Side-chain swaps in an antibody Fv against a HicB family antitoxin

Target, a bacterial HicB family antitoxin of a type II toxin-antitoxin system: MLTYKAMYKYFDDGIHAEVLDFPGVISCGANLDEARKMLASALVDMAETNLLHGEPLPIPDPNITDSEADLEELIII

Starting Fv, with residues marked VH or VL and numbered sequentially along each chain: VH: EVQLVQSGAEVKKPGSSVKVSCKASGGTFRDYSISWVRQAPGQGLEWMGGIFPIIGMTNYAQKFQGRVTITADESTSTAYMELSSLRSEDTAVYYCARGRFSEPFYFESWGQGTLVTVSS VL: NFMLTQPHSVSESPGKTVTISCTRSSGSIGNIFVYWYQQRPGSAPTTVIYRDKYRPSGVPDRFSGSIDSSSNSASLTISGLKTEDEADYYCQSAERWTLEIVFGGGTKLTVL

Folding the sequences together gives this model.
């Protein structure tokens, strides 16, 4: 079980979502619940791709933050 | 294997609209993102917008905002792109392309393309 | 939005190696994956590289992708060039915040 840091940024027409300590895991949603679900699915898919290619998952960085974030929270794989 | 089959070529007059369909077969339609990409004769690829069929969320390129509408019908596994107020510079091959729900930026599969010719 | 700039054309002899660059005008190239597509005349594009460096099933291992953060660019490298590699090549990425898709202008590869 690995714990990463999700961030969300709110826009007029949706929510941007990223996993800050897993580069390339980016998604979106019309609302926060959808953005969370999309991001969790993207995280699993990216992790499976690393496994397929024999590459390690990124090491979690519990201190990572982004000043652009409106919300940061833990996300578990 | 997922296949994307598009509707046939169209000839349109300036000022009219066109609606191109893209039917997916194979796989599970709800797992897709569907994008529309066009290519004018002798030119490069230009993204127009996309949709996640399961949640109905759309994203449009700013250049096409207000003229393009992208929709999907889960029951027929078909996405649609409608472009209004057509001009001669809209003459192009229009492609649909499929990404995964979790990775919409990656176009894994492409339709065969639909030529739309706008002439008076 | 940003631009992805590619050379208009490149050429090289069979058996040699070619590199096609893709430079991002603003925002870090490392923040969003780069994808590469091959398009032969009269055909829809097909993927040769996804997520910067991975090949889809069926793509020969002579195709490789890389990222250079210092020049804010991606590269597609094709070694052991074959005449069948003659095609147009497009890089593609997205805007971080809006997730709008951006293609490079395309590169015509000629194998002489």
């Amino acid at each position: 079980m690995l714990t990463y840091k999700a961030m969300y940024k709110y826009f007029d027409d949706g929510i941007h979502a990223e996993v800050l300590d897993f580069p390339g895991v980016i998604s979106c949603g019309a609302n926060l619940d959808e953005a969370r679900k999309m991001l969790a699915s993207a995280l699993v898919d990216m992790a499976e791709t690393n496994l397929l290619h024999g590459e390690p998952l990124p090491i979690p960085d519990p201190n990572i933050t982004d000043s652009e974030a409106d919300l940061e929270e833990l996300i578990i794989i | 294997e997922v296949q994307l089959v598009q509707s046939g070529a169209e000839v349109k007059k300036p000022g009219s609209s066109v609606k191109v369909s893209c039917k997916a077969s194979g796989g599970t339609f709800r797992d897709y993102s569907i994008s529309w990409v066009r290519q004018a004769p002798g030119q490069g690829l230009e993204w127009m917008g996309g949709i996640f069929p399961i949640i109905g969320m759309t994203n449009y390129a700013q250049k096409f905002q207000g003229r393009v509408t992208i929709t999907a019908d889960e029951s027929t596994s078909t996405a649609y792109m409608e472009l209004s107020s057509l001009r001669s510079e809209d003459t192009a091959v229009y492609y649909c392309a499929r990404g995964r729900f979790s990775e919409p930026f990656y176009f894994e599969s492409w339709g065969q393309g639909t030529l739309v010719t706008v002439s008076s | 939005n940003f631009m992805l700039t590619q050379p208009h054309s490149v050429s090289e002899s069979p058996g040699k190696t070619v590199t096609i660059s893709c430079t991002r005008s603003s925002g870090s190239i490392g923040n969003i994956f780069v994808y590469w597509y091959q398009q032969r005349p009269g055909s829809a594009p097909t993927t040769v590289i996804y997520r910067d460096k991975y090949r889809p099933s069926g793509v020969p291992d002579r195709f490789s992708g890389s990222i250079d953060s210092s020049s804010n660019s991606a590269s597609l490298t094709i070694s052991g060039l074959k005449t069948e590699d003659e095609a147009d090549y497009y890089c593609q990425s997205a805007e971080r915040w809006t997730l709008e898709i951006v293609f490079g202008g395309g590169t015509k590869l000629t194998v002489l």

All structures and binding outcomes here were computed, and none was tested by experiment.

The first round, VH R100N + VL R96N, replaced two arginines. VH Arg100 had formed a salt bridge with target Asp45, while VL Arg96 had paired with target Glu18 and Asp66 and made a backbone hydrogen bond to His16. For this variant, the predicted strength of binding shrank sharply. The complex could not be modelled reliably, perhaps because short, neutral asparagines could not replace the charge pairs.

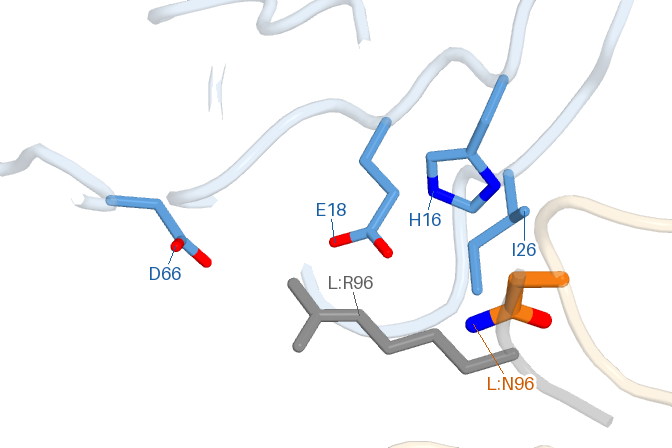
VL R96N laid onto the earlier pose, with the old side chain gray, the new one orange, and target His16, Glu18, Ile26 and Asp66 blue. These views use one predicted model apiece and draw its polar contacts as dashes; the text follows the consensus of the predictions, so the two can differ.

VH R100Q + VH S102N again altered the arginine, along with a serine that had touched target Ser41 and Ala42 and hydrogen-bonded to Asp45. In this variant, modelled recognition of the target was poorer. VH Asn102 still hydrogen-bonded to Asp45, but VH Gln100 found no lasting partner, suggesting that the missing salt bridge contributed.

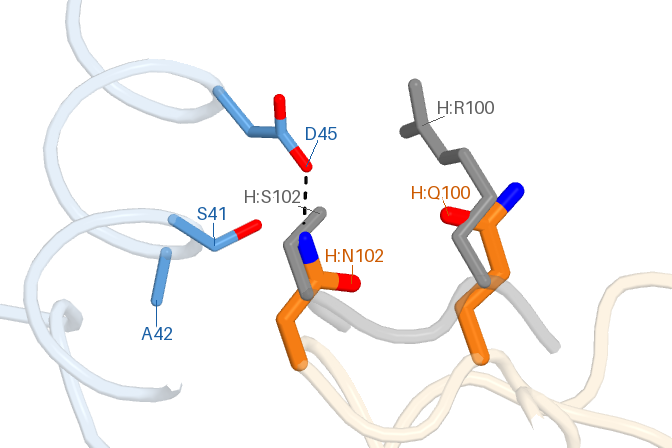
VH R100Q + VH S102N beside target Ser41, Ala42 and Asp45.

VL F33W enlarged a CDR-L1 ring that had rested against target Gly24 and Met46. Introducing it decreased predicted affinity. The tryptophan met target Pro23 and Gly24 but missed Met46, and VL Tyr54 lost its packing against target Thr49. Either loss may have mattered.

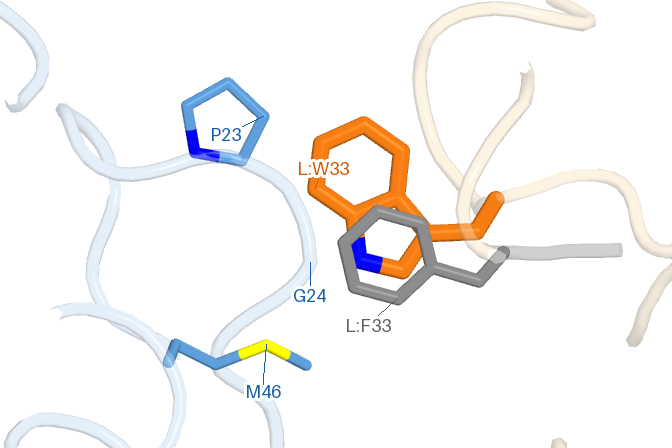
VL F33W beside target Pro23, Gly24 and Met46.

Next, VL I32Y replaced an isoleucine lying against target Ile26. This swap weakened computed affinity. The tyrosine kept that contact and added a hydrogen bond to target Glu18, so its own contacts did not explain the result, although VL Tyr54 again parted from target Thr49.

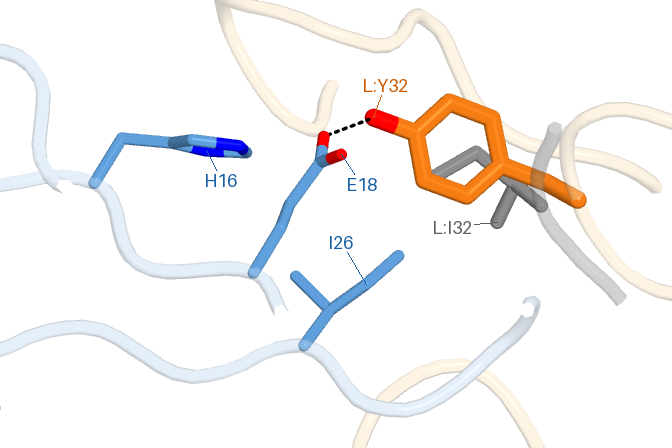
VL I32Y near target His16, Glu18 and Ile26.

VL I32T + VL R96I changed the same isoleucine and the arginine paired with target Glu18 and Asp66. With both applied, binding was predicted to be greatly reduced. No dependable model emerged, plausibly because a hydrocarbon side chain could not complement those carboxylates, though the threonine may have contributed.

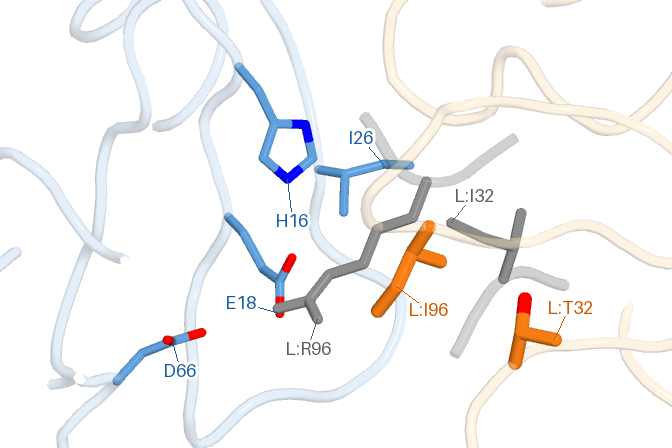
VL I32T + VL R96I with target His16, Glu18, Ile26 and Asp66.

VL F33L removed the ring contacting target Gly24 and Met46. The modified binder's predicted affinity held roughly steady. Leucine reached both residues, implying that nonpolar contact mattered more here than aromaticity. The starting Fv remained the best design so far.

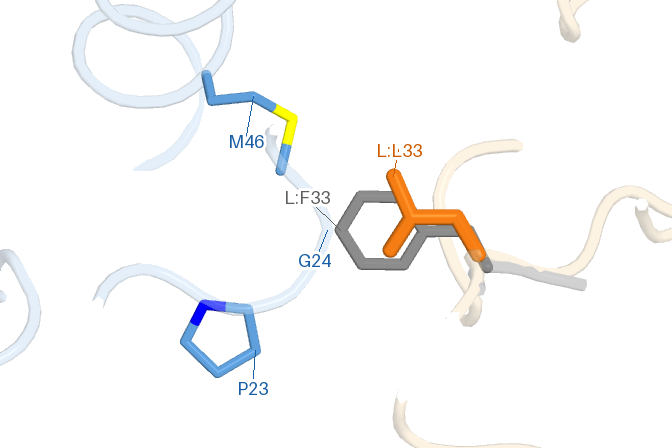
VL F33L beside target Pro23, Gly24 and Met46.

VH E103L replaced a CDR-H3 glutamate that had touched target Met46 while lying near the likewise negative Asp45. For this variant, the predicted strength of binding grew, and the swap was kept. The leucine lay along target Ile26, Ser27 and Cys28, with a hydrogen bond between its backbone and that of Ile26. VL Leu99 gained contact with Ile26 as VH Phe105 lost it. Relief of charge repulsion was a likely benefit.

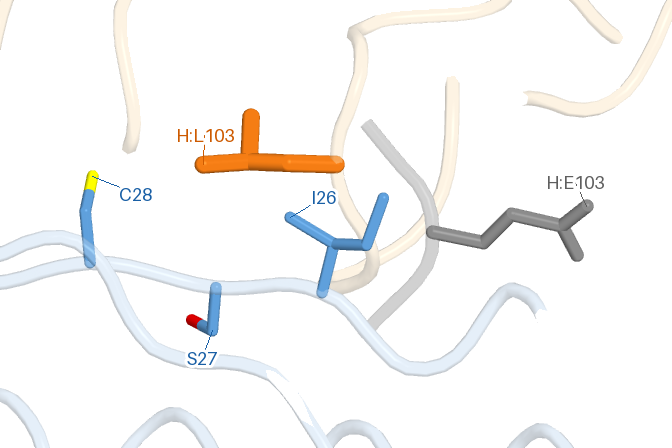
VH E103L, with the earlier binder laid onto the new pose, near target Ile26, Ser27 and Cys28.

VH L103I + VL W97L altered that leucine on the target strand and a CDR-L3 tryptophan spanning target Met7, Lys9, Phe11, His16 and Glu68. In this variant, modelled recognition was poorer. VH Ile103 made no persistent contact, VL Leu97 reached only Lys9 and His16, and VH Arg100 lost its salt bridge. Reduced packing at either site could have been responsible.

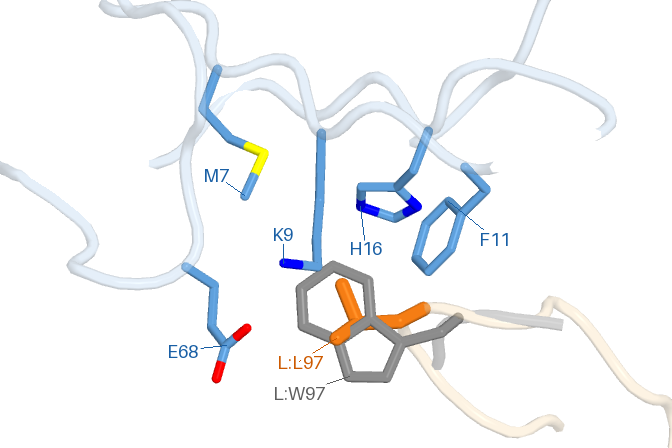
VL W97L among target Met7, Lys9, Phe11, His16 and Glu68.

VH L103I + VL R96K combined the same leucine swap with a change to the arginine bridging target Glu18 and Asp66. Introducing the pair decreased expected affinity. VH Ile103 only grazed target Met46, while VL Lys96 engaged His16 and Glu18 but not Asp66. Lysine's single amine may have spanned the acids less well than a guanidinium group, but its effect was not isolated.

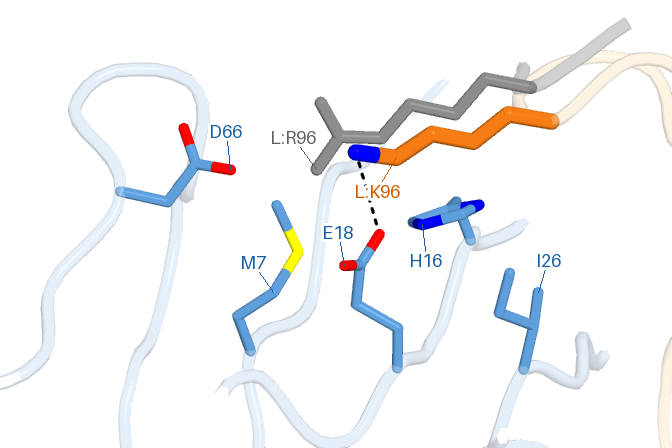
VL R96K near target His16, Glu18 and Asp66.

VH S102T + VH P104I changed two residues that by then made only glancing contact, the serine with target Ile26, Ala42, Asp45 and Met46, and the proline with Ile26. The pair improved predicted affinity and was carried forward. VH Thr102 settled against the target helix at Ser41, Ala42 and Asp45, hydrogen-bonding to the last, while VH Ile104 and VH Phe105 met target Ile26. Together, the branched side chains probably seated the loop more snugly.

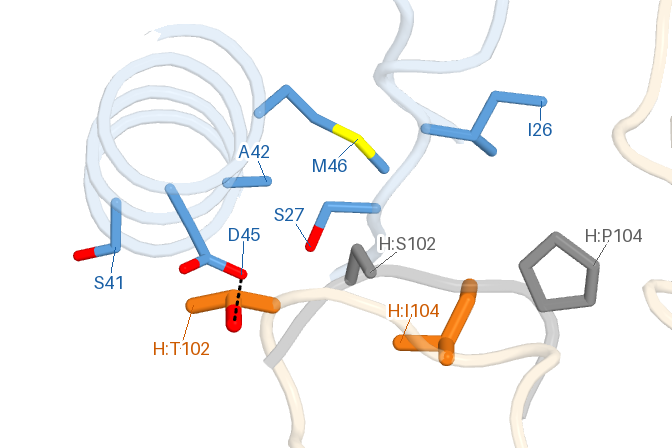
VH S102T + VH P104I with target Ile26, Ser41, Ala42 and Asp45.

VH F101H + VL F33W replaced two phenylalanines, the first against target Met38 and Ser41, the second against Gly24 and Met46. With both applied, modelled binding was enhanced, making this the best design so far. VH His101 retained Met38 and hydrogen-bonded to Ser41, and VH Ile55 also reached Met38. VL Trp33 now touched Met46 as well as Pro23 and Gly24. The new hydrogen bond, a better fit of tryptophan beside the altered CDR-H3, or both could explain the contrast with VL F33W alone.

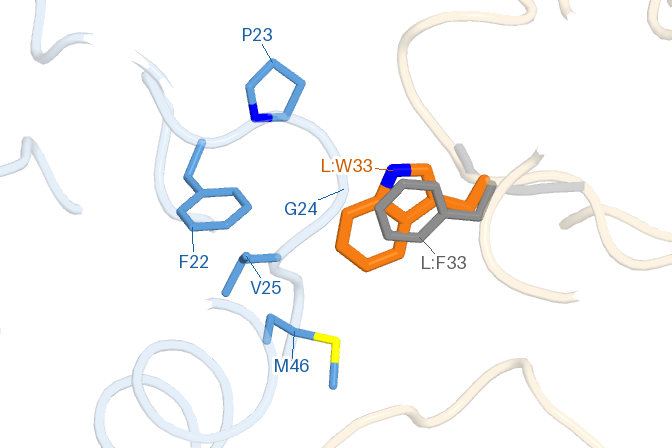
VL F33W beside target Phe22, Pro23, Gly24, Val25 and Met46.

VH M57I + VH I104R changed a CDR-H2 methionine lying along target Cys28, Gly29 and Ala30, and the isoleucine on target Ile26. These swaps severely weakened computed affinity. Both new side chains merely brushed the target, and VL Leu99 lost contact with Cys28. Shorter reach at one site and a charge facing nonpolar surface at the other were plausible causes.

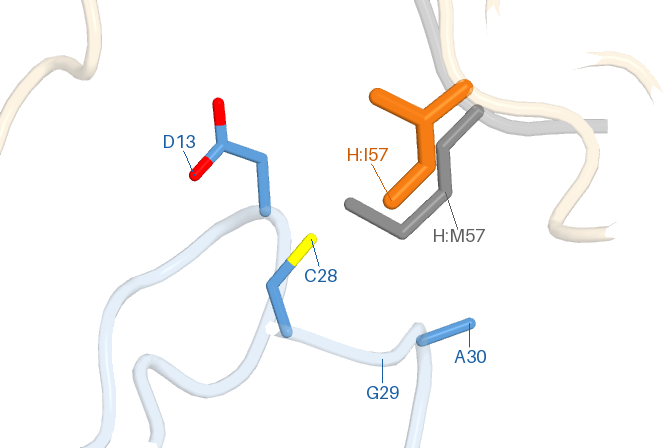
VH M57I near target Cys28, Gly29 and Ala30.

VL Y50H + VL W97Y altered a framework tyrosine, which had touched target Thr49 and hydrogen-bonded to His53, and the tryptophan covering the patch around target Phe11. So modified, the binder's predicted affinity fell steeply. VL His50 had no stable contact, and VL Tyr97 lost target Met7 while keeping the rest of the patch and hydrogen-bonding to Asp66. The smaller rings may have filled their sites less well.

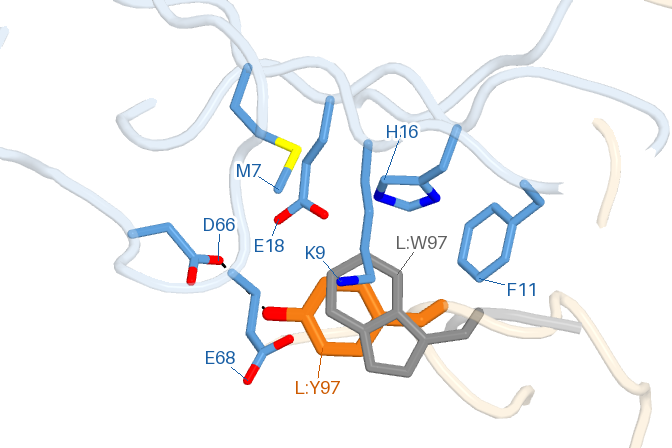
VL W97Y among target Met7, Lys9, Phe11, His16, Asp66 and Glu68.

VH I104F + VL W97D replaced the isoleucine on target Ile26 and the same tryptophan. For this variant, the modelled strength of binding shrank greatly. VH Phe104 held no contact, VL Asp97 scarcely reached target His16, and CDR-H2 lost packing against target Cys28, Ala30 and Met38. Aspartate probably left the patch uncovered and brought like charge toward target Glu68, while the phenyl ring may also have fitted poorly.

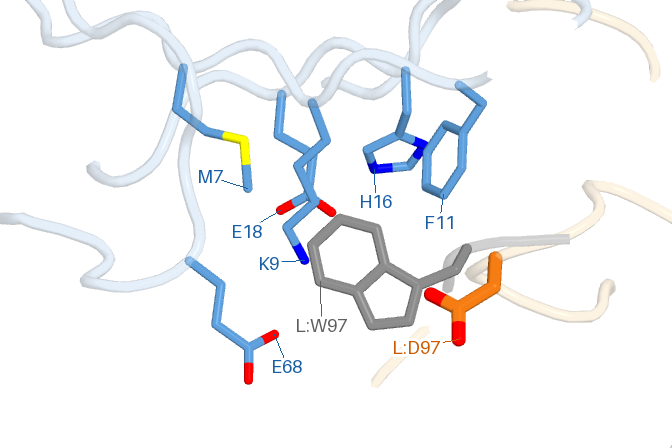
VL W97D among target Met7, Lys9, Phe11, His16 and Glu68.

VH T102V + VL R96L removed the threonine hydrogen-bonded to target Asp45 and the arginine paired with target Glu18 and Asp66. In this variant, predicted recognition was far poorer. No reliable bound arrangement was found, presumably because the swaps deprived acidic residues of their polar partners.

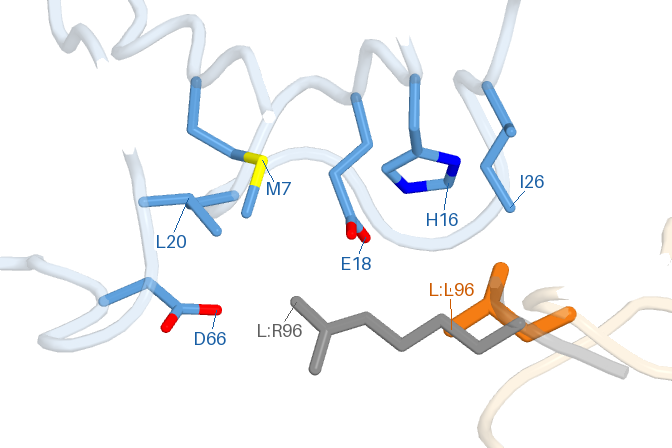
VL R96L near target His16, Glu18 and Asp66.

The best design overall carried VH F101H + VH S102T + VH E103L + VH P104I + VL F33W. Its interface was modelled with confidence, and it was predicted to bind far better than the starting Fv.

Final sequence: VH: EVQLVQSGAEVKKPGSSVKVSCKASGGTFRDYSISWVRQAPGQGLEWMGGIFPIIGMTNYAQKFQGRVTITADESTSTAYMELSSLRSEDTAVYYCARGRHTLIFYFESWGQGTLVTVSS VL: NFMLTQPHSVSESPGKTVTISCTRSSGSIGNIWVYWYQQRPGSAPTTVIYRDKYRPSGVPDRFSGSIDSSSNSASLTISGLKTEDEADYYCQSAERWTLEIVFGGGTKLTVL

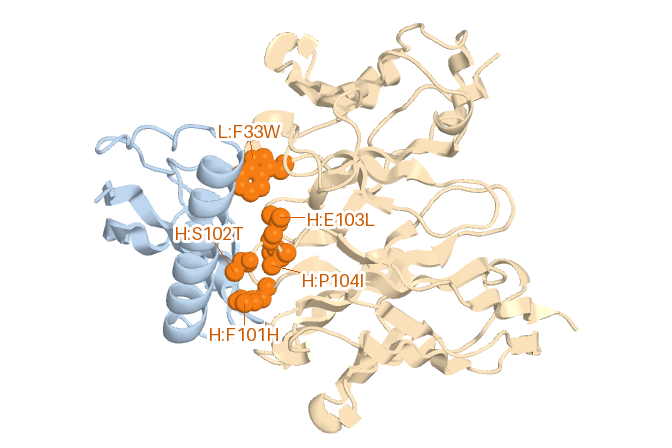
The final complex, with the target pale blue, the binder pale orange and the side chains that differ from the start as orange spheres.

The predictions favored complementing the target's acids, with VL Arg96 at Glu18 and Asp66, and VH Arg100 and the hydrogen-bonding VH Thr102 at Asp45. They also favored a broad aromatic at VL 97, ideally tryptophan among those tried, and nonpolar cover for the target's Ile26 to Ala30 stretch from VH Ile104, VH Phe105 and VH Met57. Along the target helix, the preferred design placed VH His101 at Met38 and Ser41, VL Tyr50 at Thr49 and His53, and both VL Trp33 and VH Leu103, which had shifted from the strand, at Met46.

The predictions disfavored an acid at VH 103 near target Asp45, tyrosine at VL 32, and variants that replaced VH Arg100 or VL Arg96, shrank VL Trp97, or put arginine or phenylalanine at VH 104. Most of these preferences were inferred from paired swaps, and VH E103L was the only predicted gain traced to a single change.